Scientist: A tyrosine on one of the target's strands lies among leucines and isoleucines, right where the antibody's first heavy-chain loop sits. The target is a YopX protein domain-containing protein from Flavobacteriales.

Its sequence is: MTAQIGEILLIDHQQYIIAEQPLHNYFKKLDHPPYFTPPSPTCWRGYYGKWELRDDELFLINFKGYLDDLNEVDLAYLFPGQEDVFAKWYSGIVKIPQGKLINFNQLTHTSIYEEDLMLCFENGKLIDYIVHSNCTNSEREVEI

The starting antibody Fv is: VH: QITLKESGPTLVKPTQTLTLTCTFSGFLLQLVDSADSWIRQPPGKALEWLASINRNDEKYYNPSLKSRLTVTKDTSKNQVVLTMTNMDPVDTATYYCARSNNNIFHYWGQGTLVTVSS VL: DIQMTQSPSSLSTSVGDRVTITCRASQDISNNLAWYQQKPGKAPKLLIYDATSRVSGVASRFSGSGSGTDFTFTISSLQPEDVATYFCQQYRSLPLTFGQGTKLEIK

Here is the predicted structure of the unmutated complex.
């Protein structure tokens, strides 16, 4: 199983890689969701979104999708006549790994960084956040 | 949206210690490269960086003013405090607090004018 | 300390004109340069970061170029609302330093 390329979330004009796919929730609500063709083994969803957190609101600011014959489409394909799109459909948690890489599991292709910044969205709006440290040794003390 | 507001005295006498407080409101995301800073601007002159404090409580000071500056953070109150000792009339300036990511200042307070005179 | 020198110190020009402001660093700062706009009585507003990258929501008439020691800020067609003082800032090394500013006026 090939690791999937993450999408970009801009916060304060810095780029962060996210594994979540907020457009998936949008497509699930459509009667006729578009079909995208994977351009490579690292992008099975066939599309790539770029997002920005503006104040407390999540915006889709760029989109690239691959149709049959790998023709590329942009944001206007999904949202004609709009420039940046408020993600009002999205409720969920976006995880931003940050800090130094402290572990990589080659069997699961899992990277663990010093911290995870967890952003909680409800209807496109940030309602809470949590910083979780991955550097503790508390797991050795809890093992029963 | 976060907002920043400076508070403290607007008039200080020479030799006194200035204490300024920056109060943050809104969601203060704890990004690893974020930092909170104090920057001043004398009337009609360039901005001068004074001090920064990051999320790990690491502190950085302008070397020209290092002996006079202390920056501290109280995360329970969402406040960053600047202390500057031995004030002089040349320190008359508008003092800003600002928040950066990777040393680029994305958010600024409105500023507070501090006048140093007898 | 890295010194930032701006040119010119003031500039008066007409609406619709192209405006060019330069910033020179005393040593190589790669692309670690930002441009700010400051209107009277207000805090600076970030316009350009990483020498060339425009902040989201900033008008397309504003642009930046350069790397190393020589940087240019351009307004392609001056508008009345662009009257302000413009500053560069380096963030290659501490202490963070700013240019002395360029005061831009119309006519």

Colleague: That is Tyr129. Target residues take no prefix, H: and L: mark the antibody's heavy and light chains, and numbering is sequential along each chain. Every structure and outcome here is a prediction, with no measured affinity behind it.

Scientist: What does H:Q30P do in that loop, CDR-H1?

Colleague: It is predicted to bind better and becomes the parent sequence. Proline keeps the backbone hydrogen bond to Gln98 and trades glutamine's contact with Val131 for Leu117 and Tyr129. H:Leu29 also reaches Leu126, although H:Leu28 loses its backbone bond to Tyr129. A rigid, nonpolar ring probably suits this hydrophobic patch.

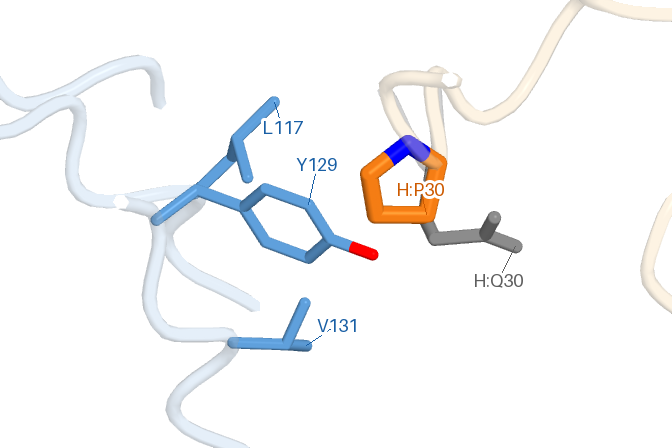
H:Q30P, with the old side chain gray, the new one orange, and target Leu117, Tyr129 and Val131 blue. Throughout, dashed lines are the polar contacts of just the one model drawn; the description keeps to bonds found in a majority of the models.

Scientist: And H:R55Y, in CDR-H2?

Colleague: Predicted binding is about the same, so arginine stays. Its salt bridge with Glu115 gives way to a hydrogen bond and packing against the same residue, apparently an even exchange.

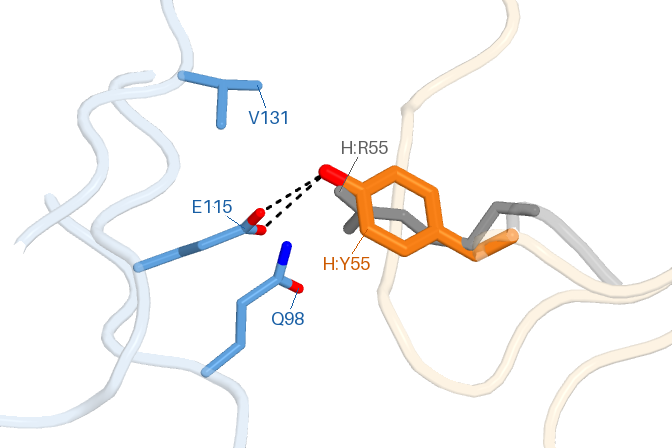
H:R55Y beside target Gln98, Glu115 and Val131.

Scientist: Back in CDR-H1, how does H:F27I fare?

Colleague: This step is predicted to bind better, and it joins H:Q30P in the parent sequence. Isoleucine keeps phenylalanine's contacts with Leu126, Ile127 and Tyr129 but leaves Asp128, while H:Asn101 loses touch with Gln14 and Tyr16. The smaller hydrophobe may fit more comfortably, but these losses do not explain the gain.

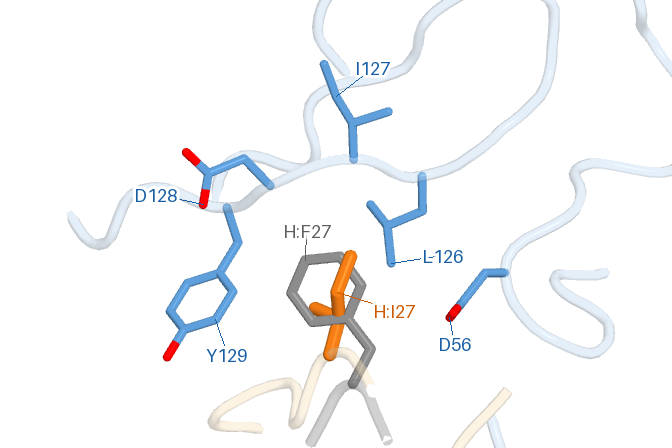
H:F27I beside target Leu126, Ile127, Asp128 and Tyr129.

Scientist: What about H:V32P, further along the loop?

Colleague: The prediction hardly moves, and valine remains. Proline still rests against Gln98 but loses the backbone hydrogen bond to it, consistent with having no amide hydrogen. Added rigidity might offset that loss.

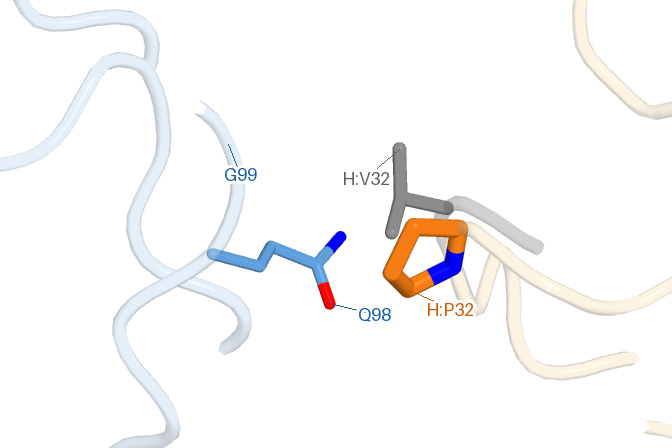
H:V32P beside target Gln98 and Gly99.

Scientist: What happens with H:P30K?

Colleague: It is predicted to bind far worse, so proline stays. Lysine preserves the backbone bond to Gln98 and the Tyr129 contact, but shifts from Leu117 to Val131, resembling the original glutamine. A flexible, charged chain seems a poor substitute for the ring on this nonpolar surface.

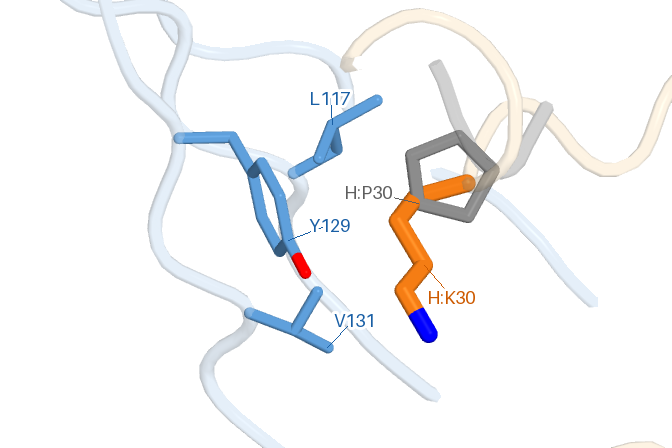
H:P30K beside target Leu117, Tyr129 and Val131.

Scientist: And next door, H:L31K?

Colleague: The prediction is worse binding, and the mutation is dropped. Leucine lies against Tyr16 and Leu117, whereas lysine leaves both to touch Ile11 and form a salt bridge with Asp12. H:Asp33 gains a hydrogen bond to Gln14, and H:His106 loses its bond to the Asp12 backbone. The new polar contacts apparently cannot repay the lost hydrophobic packing.

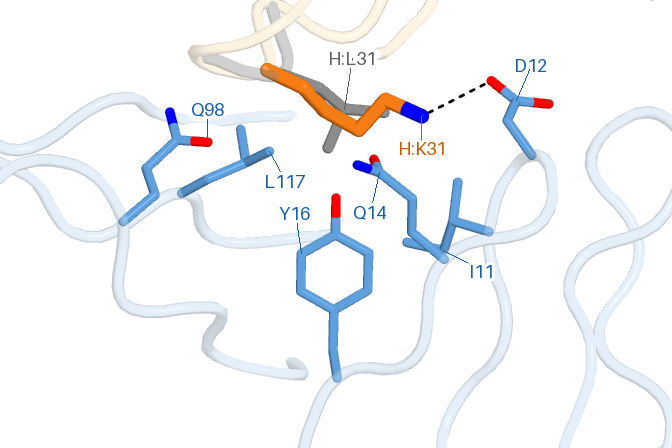
H:L31K beside target Ile11, Asp12, Tyr16 and Leu117.

Scientist: How about H:L31F?

Colleague: It is predicted to bind about as well as the parent sequence, which keeps leucine. Phenylalanine holds on to Tyr16 and Leu117 and adds Ile11, while L:Tyr49 gains a hydrogen bond to the His13 backbone. There seems to be room for a larger hydrophobe, but no reward for it.

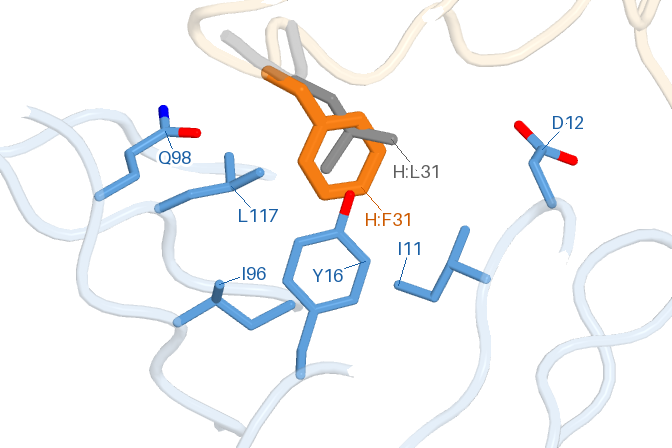
H:L31F beside target Ile11, Tyr16 and Leu117.

Scientist: What comes of H:I27R?

Colleague: That variant is predicted to bind worse, so isoleucine remains. Arginine forms a salt bridge with Asp56 and still meets Leu126 and Tyr129, but loses Ile127. Elsewhere, H:Pro30 reaches Val131 and H:Asn101 regains its bond to Tyr16. The cost of placing a charge against hydrophobic residues may outweigh those additions.

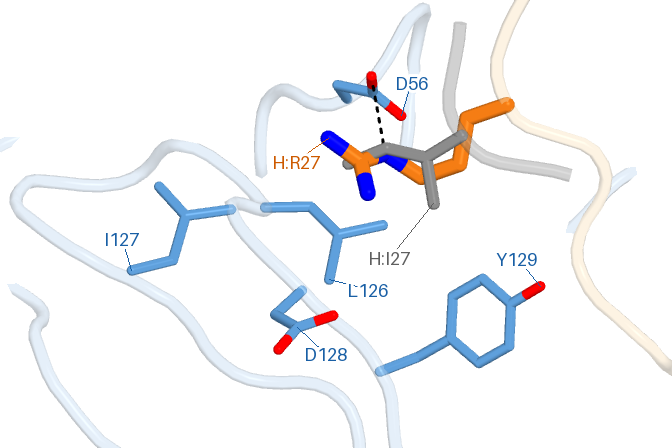
H:I27R beside target Asp56, Leu126, Ile127 and Tyr129.

Scientist: And the mutation H:P30E?

Colleague: Binding is predicted to be worse, leaving the parent sequence unchanged. Glutamate keeps the Gln98 backbone bond and the Tyr129 contact, and H:Leu28 recovers its backbone bond to Tyr129, but Leu117 is lost. Glutamine, lysine and glutamate all miss Leu117, which suggests that proline's shape matters more than any particular charge.

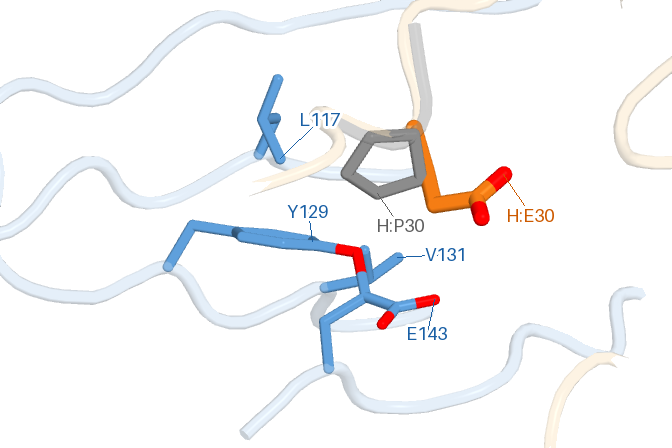
H:P30E beside target Leu117, Tyr129 and Val131.

Scientist: Over in CDR-H3, what does H:H106D do?

Colleague: Predicted binding stays level, so it is not adopted. Histidine touches Asp12 and His13, with hydrogen bonds to His13 and the Asp12 backbone. Aspartate keeps the His13 interactions but brings a negative charge close to Asp12. Meanwhile, H:Asn101 bonds to Tyr16 and the Ile11 backbone and meets Gln14, perhaps balancing the repulsion.

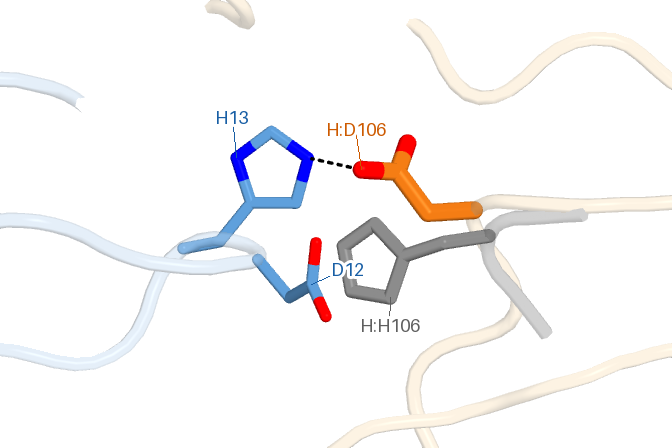
H:H106D beside target Asp12 and His13.

Scientist: How does H:L31Y turn out in CDR-H1?

Colleague: It is predicted to bind far worse, and leucine stays. Tyrosine retains Tyr16 and Leu117, and adds packing and a hydrogen bond with Asp12, so the contacts alone do not explain the drop. Since phenylalanine is tolerated, the hydroxyl is the likely cause, possibly through crowding or the cost of shedding water.

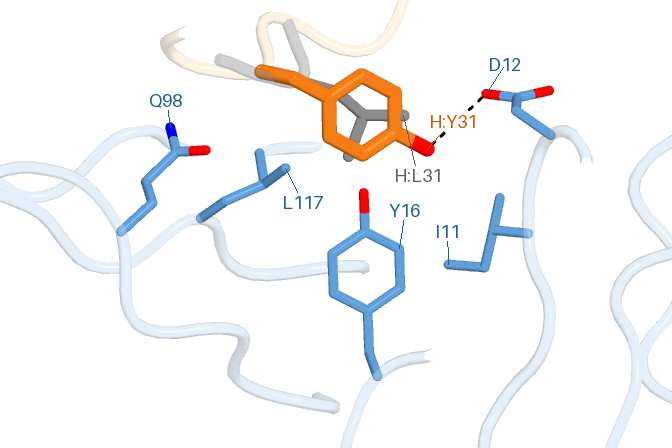
H:L31Y beside target Asp12, Tyr16 and Leu117.

Scientist: What about H:L28G in the same loop?

Colleague: Far worse binding is predicted, and the mutation is discarded. Leucine only grazes Tyr129, and the glycine variant cannot be placed reliably on the target, so its contacts are unknown. Glycine may loosen the loop that positions the neighboring side chains.

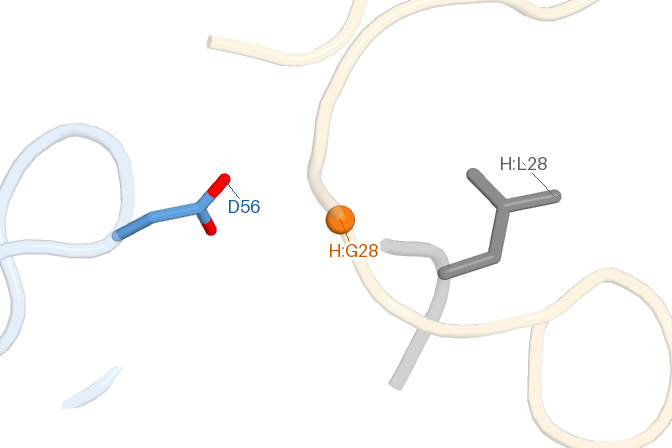
H:L28G laid onto the parent sequence's pose, with target Asp56.

Scientist: And H:H106S, in CDR-H3?

Colleague: This one is predicted to bind better and enters the parent sequence. Serine keeps a hydrogen bond to His13, giving up histidine's packing and its bond to the Asp12 backbone. H:Asn101 gains the same contacts with Ile11, Gln14 and Tyr16 as in the aspartate variant. A smaller residue may let the loop settle, and serine would allow that without repelling Asp12.

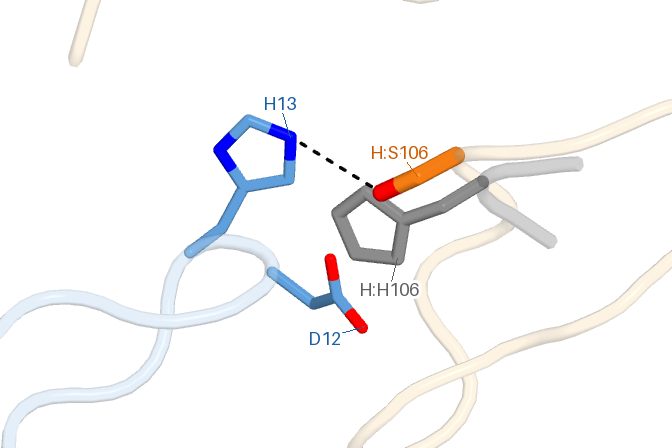
H:H106S beside target Asp12 and His13.

Scientist: What does H:L29W do in CDR-H1?

Colleague: The step is predicted to bind far worse, so leucine is kept. It nestles among Ile11, Leu119, Leu126 and Tyr129. Tryptophan keeps Ile11 and Leu126 and reaches Leu53, but loses Leu119 and Tyr129, and H:Asn101 parts from Ile11 and Gln14. The bulky ring probably fits this pocket poorly and disturbs the nearby interface.

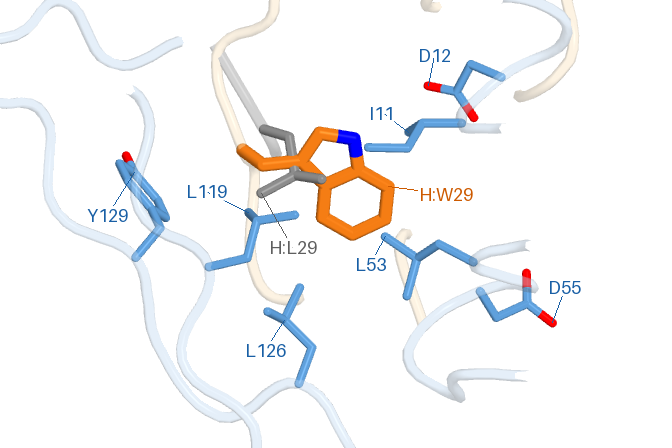
H:L29W beside target Ile11, Leu53, Leu119, Leu126 and Tyr129.

Scientist: Which design comes out best overall?

Colleague: The one carrying H:F27I + H:Q30P + H:H106S. It is predicted to bind far better than the start, with a confidently modelled interface.

Its sequence is: VH: QITLKESGPTLVKPTQTLTLTCTFSGILLPLVDSADSWIRQPPGKALEWLASINRNDEKYYNPSLKSRLTVTKDTSKNQVVLTMTNMDPVDTATYYCARSNNNIFSYWGQGTLVTVSS VL: DIQMTQSPSSLSTSVGDRVTITCRASQDISNNLAWYQQKPGKAPKLLIYDATSRVSGVASRFSGSGSGTDFTFTISSLQPEDVATYFCQQYRSLPLTFGQGTKLEIK

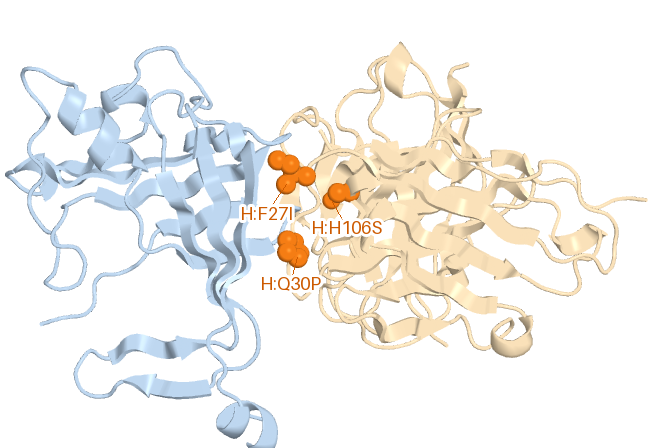
The whole final complex, with the target pale blue, the antibody pale orange, and side chains that differ from the start as orange spheres.

Scientist: So what does this target want from a binder?

Colleague: The predictions favor a nonpolar CDR-H1 across the strands around Tyr129. That means H:Ile27 against Leu126 and Ile127, H:Leu29 in the pocket by Leu119, H:Pro30 on Leu117, and leucine or phenylalanine at H:31 against Tyr16. Backbone bonds tie the loop to Gln98, and H:Leu28 seems to matter despite its slight contact.

Around Asp12 and His13, they favor polar partners: a small, neutral serine at H:106, with hydrogen bonds from H:Asn101 and H:Tyr107. The light chain lies against His13, and Glu115 accepts either arginine or tyrosine at H:55. They argue against the charged residues tried at H:27, H:30 and H:31, even where a salt bridge forms, and against glycine at H:28, tryptophan at H:29 and tyrosine at H:31.